The target was a glutaredoxin domain-containing protein from Spirochaetaceae.

Target sequence: MSYIESVDYKKVEGSKTKPALRVYALSTCAFCEKAMNFLKEHEYAYEYLFMDLIDREVKKSIKAELKEKHGSIPLFPLLVVDGEQAVSGFTEEKWRELLDIE

Starting minibinder sequence: SSEDIDLELYLELQAAVDEFEEADEDDPEDIKKRFRKVKKIYRRILKRGDELDPEIRRNIKRLFEEIEELYKEYIS

The two are predicted to dock like this:
Amino acid sequence: MSYIESVDYKKVEGSKTKPALRVYALSTCAFCEKAMNFLKEHEYAYEYLFMDLIDREVKKSIKAELKEKHGSIPLFPLLVVDGEQAVSGFTEEKWRELLDIE
Amino acid sequence: SSEDIDLELYLELQAAVDEFEEADEDDPEDIKKRFRKVKKIYRRILKRGDELDPEIRRNIKRLFEEIEELYKEYIS
């Protein structure tokens, strides 16, 4: 059973629907807010989850699955691209490079 | 840059918090050890003083307070 695929993500509309983007975040995190504002400014559709607002056991399960799938402890904000590549932390420079934005 | 340093410290704190949340709740010494690590990192971040982004300071204080409450529950 996969908790990553069963949880209710919040969805943000955007004209750029590729690549598929997920953000794992904390609701009180300034870097997480900056990361999601960055995606909105560049018109990406994405979905997100506030890890601090879900059930604690579900949170633990999702973190374990993300760690196993991507090879490292998920730290927030975590951007997952097409369900394959995961990057922890937000800097504009890093995310521009990752998303191939000038 | 200053923002890159703040980011690295915040991520380091998150990693320590994750380790603390995985502590063996039946092992008080493990709980204390992991909490000391969280507290040490928290104090180091606060030593940045005015160089620390005020919003990041609030985020870090709130996170630490949540972990401190959890710690108190563990040792009660």

All structures and binding outcomes here were computed, with no laboratory measurements behind them.

The first variant made the binder replacements E3->R + D53->H + Y74->W. On helix 1, E3 had packed against target F31 and formed a salt bridge with target K34. Loop residue D53 had grazed K34, and Y74 on helix 3 had hydrogen-bonded to target R56. Predicted affinity fell. None of the new side chains held a steady contact, and binder N59 lost its hydrogen bond to the target's A30 backbone. Removing acids near a lysine probably hurt, though the three effects could not be separated.

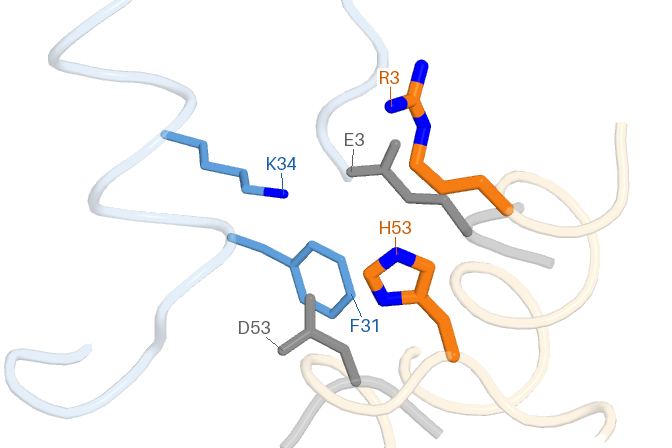
E3->R and D53->H near target F31 and K34, with old side chains in gray, new ones in orange and target residues in blue. These views use one predicted model apiece and draw its polar contacts as dashes; the description keeps to bonds found in a majority of the models.

N59->S changed a helix 3 residue that lay against target C29 and hydrogen-bonded to the backbone of target T28 and A30. The modelled interaction got much stronger, and this variant became the current lead. Serine kept the hydrogen bonds while giving up the C29 packing. Its shorter side chain probably reached the same backbone with less crowding.

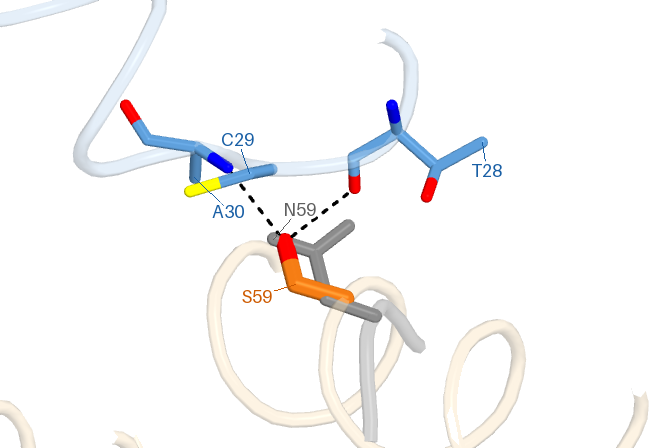
N59->S beside target T28, C29 and A30.

E3->G + D18->S + I56->F altered E3, the partner of target F31 and K34, along with D18 on helix 1, which paired with target K63 and touched target I73, and I56 on helix 3, which rested on F31. This variant was predicted to bind more weakly than the current lead. G3 only brushed F31, S18 made a hydrogen bond to K63, and F56 still packed on F31. The lost salt bridges were a plausible cause, but no single replacement could be blamed.

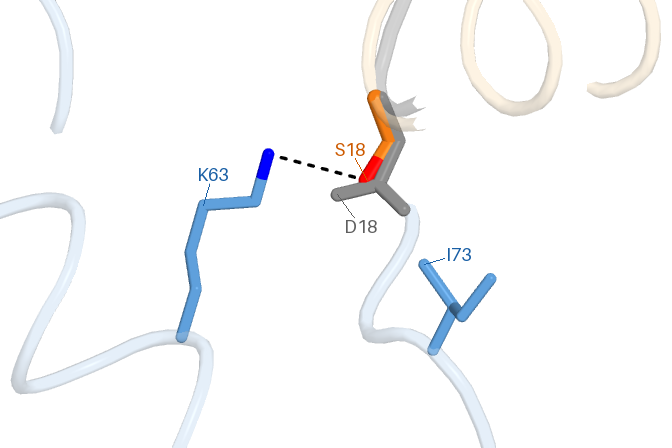
D18->S with target K63 and I73.

E55->D shortened an acid on helix 3 that had only fleeting contact with target A30. Predicted affinity was essentially unchanged. Aspartate was just as loosely associated with A30, suggesting that length mattered little here.

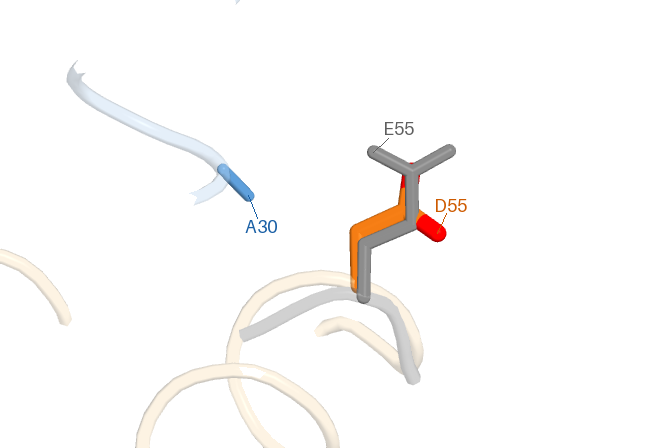
E55->D near target A30.

D6->V put a branched hydrophobic residue on helix 1, where aspartate had skimmed target F31. The modelled interaction weakened. V6 found no steady partner, although binder D53 gained a salt bridge to target K34 and binder S59 met target C29. The contacts did not explain the decline. Valine's poor helix propensity may have contributed.

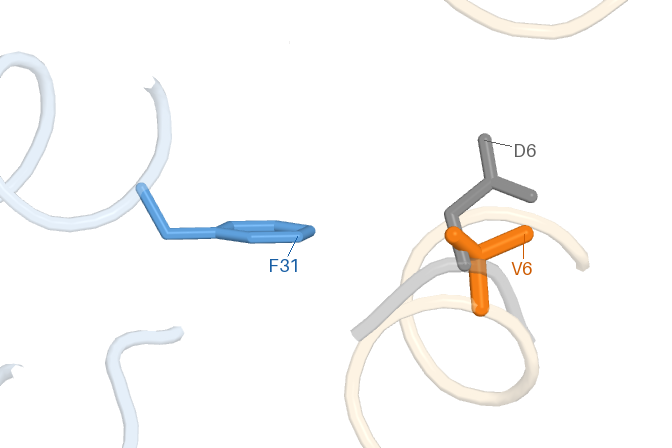
D6->V near target F31.

E22->L removed a helix 1 charge that was marginally in reach of target K67. The variant was predicted to bind about as tightly as the current lead. Leucine made no lasting contact, so there was apparently little to lose or gain at this edge.

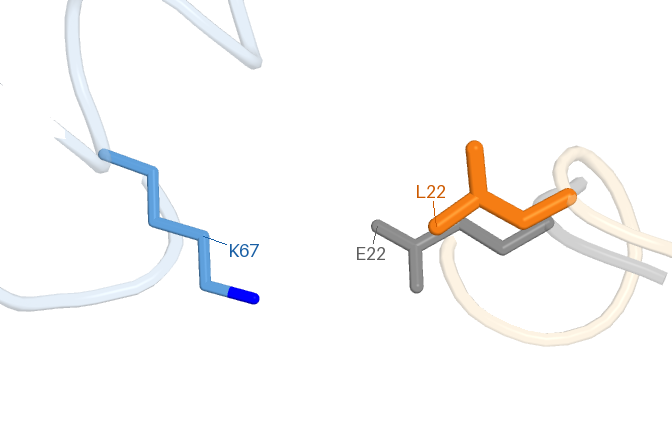
E22->L near target K67.

L11->F enlarged a helix 1 side chain that sat against target L75 and G89. Predicted affinity dropped. Phenylalanine kept these partners and also reached target S88, so lost contacts were not the explanation. A rigid ring may have fitted this surface less comfortably than leucine.

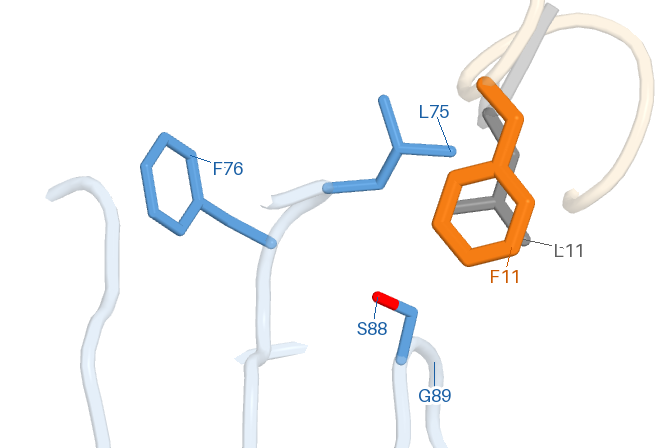
L11->F among target L75, F76, S88 and G89.

S59->Y placed an aromatic ring where the binder's serine hydrogen-bonded to the backbone of target T28 and A30. The result was a large fall in predicted affinity. Tyrosine packed against target T28 and C29 but made neither hydrogen bond. Farther away, the salt bridges from binder E3 to target K34 and binder E21 to target K59 disappeared, as did binder D18's contact with target I73, though binder D53 picked up K34. The ring probably needed more room than the site offered and shifted the binder.

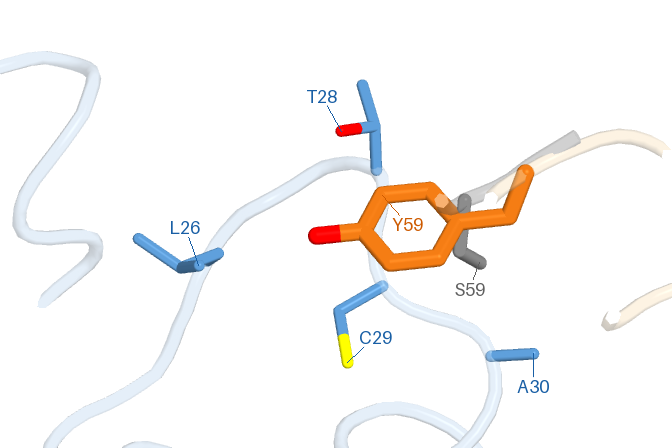
S59->Y with target L26, T28, C29 and A30.

Q14->M exchanged a helix 1 glutamine that packed against target L75 and F76 and hydrogen-bonded to the F76 backbone. The variant was predicted to bind more weakly. Methionine preserved the packing, and binder A15 and S59 gained contacts with target L75 and C29, respectively, but the hydrogen bond was gone. The glutamine's amide seemed to be worth more than added hydrophobicity.

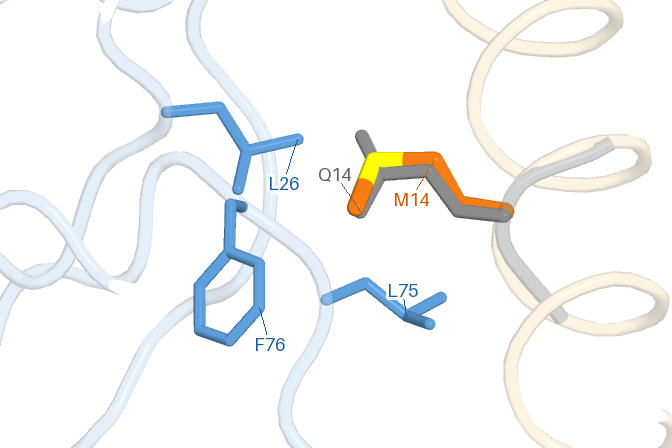
Q14->M with target L26, L75 and F76.

E55->S took the charge off the binder residue that grazed target A30. The modelled interaction stayed about level. Serine also did no more than graze A30, implying that the acid had contributed little.

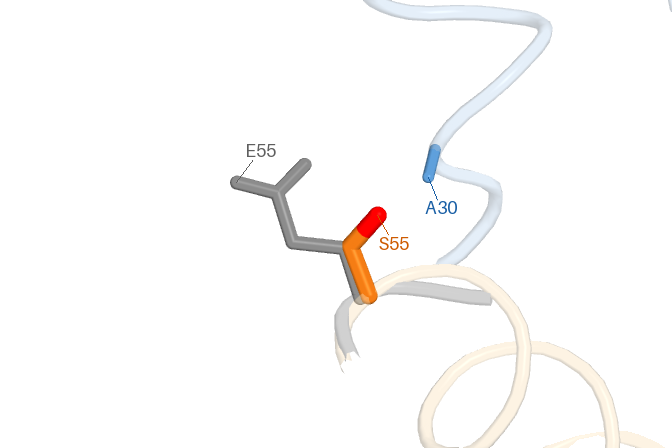
E55->S near target A30.

I56->W put the largest side chain where the binder's isoleucine met target F31. Predicted affinity fell steeply. Tryptophan still touched F31, but binder L11, over on helix 1, lost its contact with target G89. The extra bulk may have wedged the binder out of position, which would also fit the weaker prediction for the earlier variant containing F56.

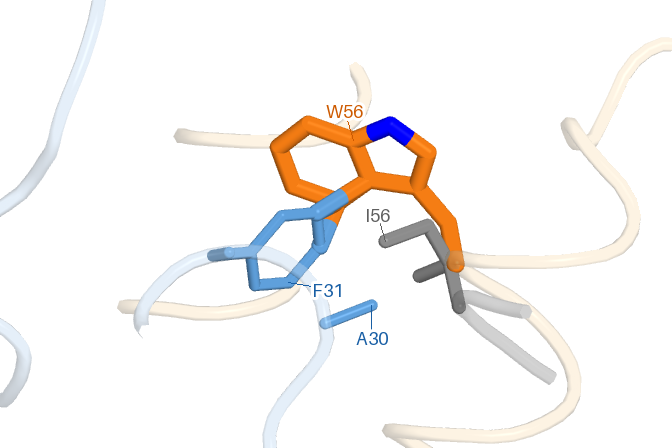
I56->W beside target A30 and F31.

D4->I changed an acid near the start of helix 1 that scarcely reached target T91. There was no appreciable change in predicted affinity. Isoleucine had no steady target contact, suggesting that the position lay outside the useful interface.

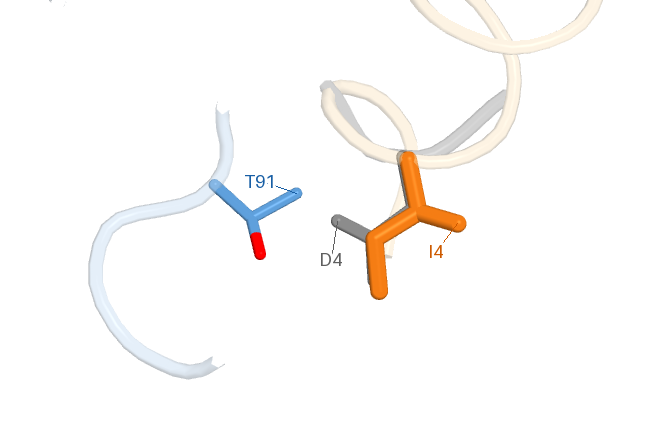
D4->I near target T91.

D18->I exchanged the binder aspartate that formed a salt bridge with target K63 and leaned on target I73. The modelled interaction became far weaker. Isoleucine retained the I73 contact but could not pair with the lysine. This pointed to the charge as the main contribution of D18, consistent with the earlier variant containing S18.

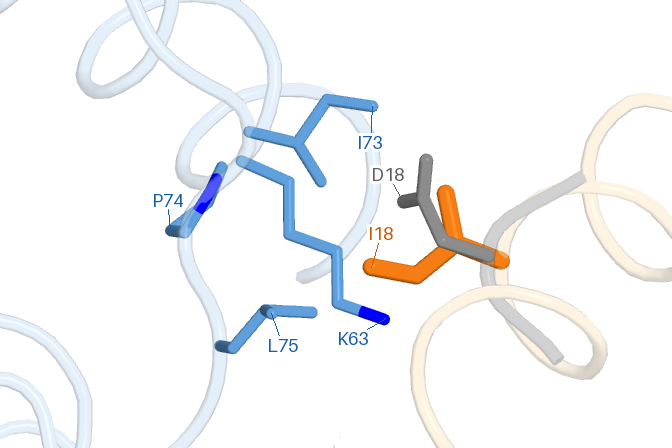
D18->I with target K63, I73, P74 and L75.

E3->R, this time alone, reversed the charge of the binder residue that engaged target F31 and K34. The variant was predicted to bind more weakly than the current lead. Arginine held on to neither residue, and a new salt bridge from binder E55 to K34 did not make up the difference. Repulsion from the lysine was a likely reason. This replacement could have accounted for at least part of the first variant's decline.

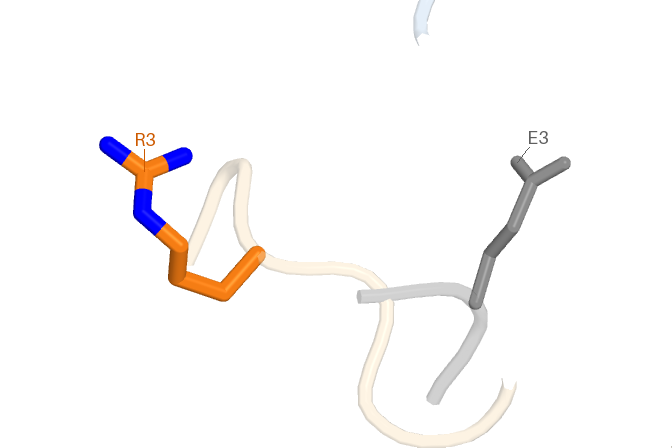
E3->R, with the old binder laid onto the new pose and no target residue close enough to be drawn.

Y10->W enlarged a helix 1 aromatic residue that lay against target C29 and F31. Predicted affinity rose, and the variant took over as the current lead, now carrying S59 and W10. Tryptophan kept the existing partners, extended to target L26 and hydrogen-bonded to the backbone of target F76. The indole probably filled the hydrophobic patch more completely while its NH satisfied a backbone carbonyl.

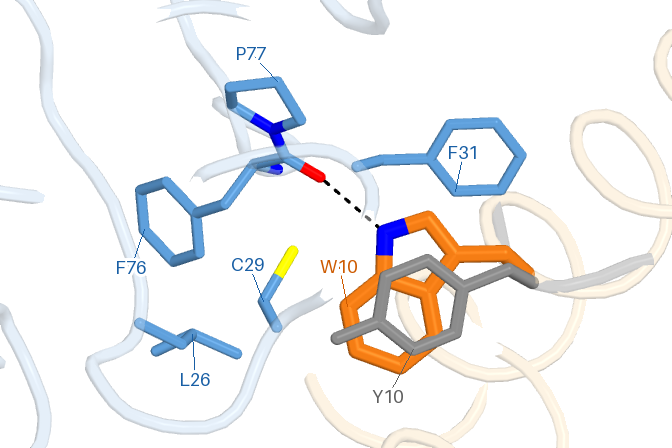
Y10->W among target L26, C29, F31, F76 and P77.

Q14->Y introduced a ring in place of the binder glutamine that touched target L75 and F76 and bonded to the F76 backbone. This variant was predicted to bind much more weakly than the current lead. Tyrosine added packing with target L26, and binder A15 met L75, but the hydrogen bond was lost, as with methionine. Crowding next to binder W10 may have compounded that loss.

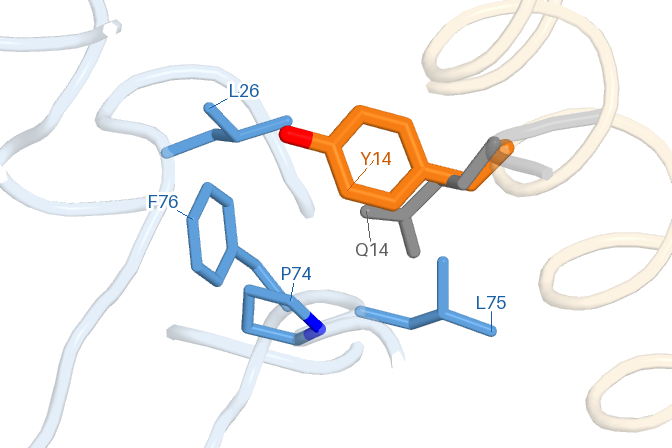
Q14->Y with target L26, P74, L75 and F76.

E55->R reversed a binder charge that, in the current lead, sat close to the like charge of target E33. Predicted affinity held roughly steady. Arginine did form a salt bridge with E33, but a pair at the rim, probably exposed to water, may have been worth little. Acidic, neutral and basic side chains had all fared alike here.

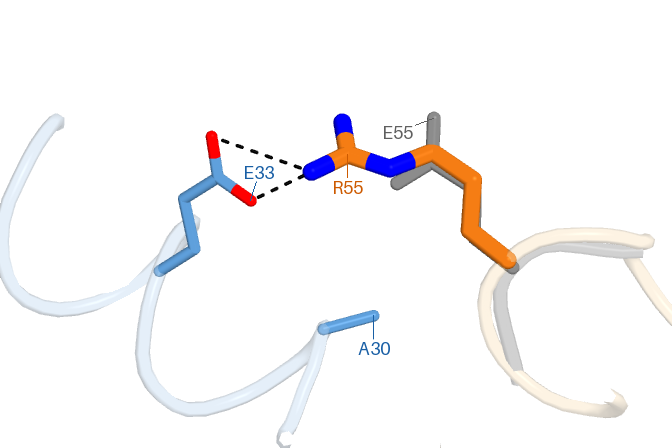
E55->R near target A30 and E33.

A15->V + E69->A + Y74->L combined a helix 1 replacement with two on helix 3. A15 had only brushed target L75, and neither E69 nor Y74 had a steady target contact in the current lead. The modelled interaction got stronger, and all three replacements were carried forward. V15 packed against L75, A69 stayed clear of the target, and L74 lightly touched target R56, whose salt bridge passed from binder E73 to binder E25. Better coverage of L75 was a plausible reason, but no variant isolated it.

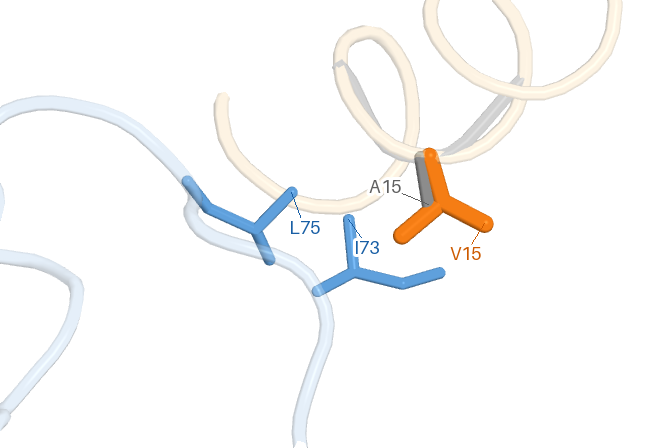
A15->V beside target I73 and L75.

L46->M changed a helix 2 residue with no steady target contact. The variant was predicted to bind about as well as the current lead and was not kept. Methionine likewise stayed off the target, as expected for a conservative replacement away from the interface.

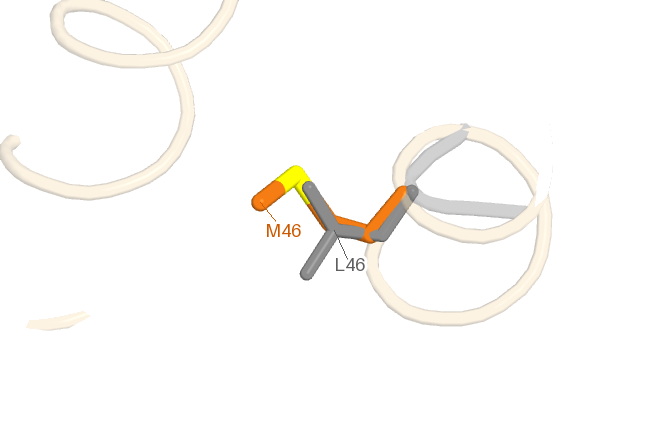
L46->M, with no target residue close enough to be drawn.

The best design overall carried Y10->W + A15->V + N59->S + E69->A + Y74->L. It was predicted to bind far more tightly than the starting design, with a confidently modelled interface.

Final sequence: SSEDIDLELWLELQVAVDEFEEADEDDPEDIKKRFRKVKKIYRRILKRGDELDPEIRRSIKRLFEEIEALYKELIS

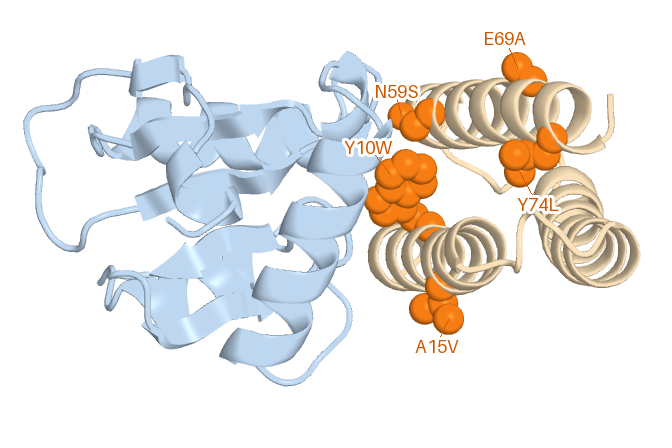
The final complex, with the target in pale blue, the binder in pale orange and side chains that differ from the start as orange spheres.

The predictions favored a binder that covered the target's hydrophobic patch while hydrogen-bonding to its exposed backbone. Binder position 10 did best with tryptophan, spanning target L26, C29 and F31 and bonding to the F76 backbone. Position 14 favored glutamine, which bonded to that same residue, and position 59 favored a small polar side chain, serine, against target T28 and A30. Aliphatic residues completed the packing, with binder L7 and I56 on target F31 and binder L11 and V15 on target L75, although L7 was never varied and V15 was never tested alone.

Around this core, the predictions favored acids facing the target's basic residues, above all binder D18 at target K63, and also binder E3 at target K34. Binder E21 and E25 added salt bridges to target K59, K63, R56 and K60, but their worth was untested. The replacements to avoid were aromatic rings at binder positions 11, 14, 56 and 59, and any that gave up the backbone hydrogen bonds or the acids at 3 and 18. Valine at 6 was also disfavored, while positions 4, 22, 46 and 55 tolerated the replacements tried with no predicted gain.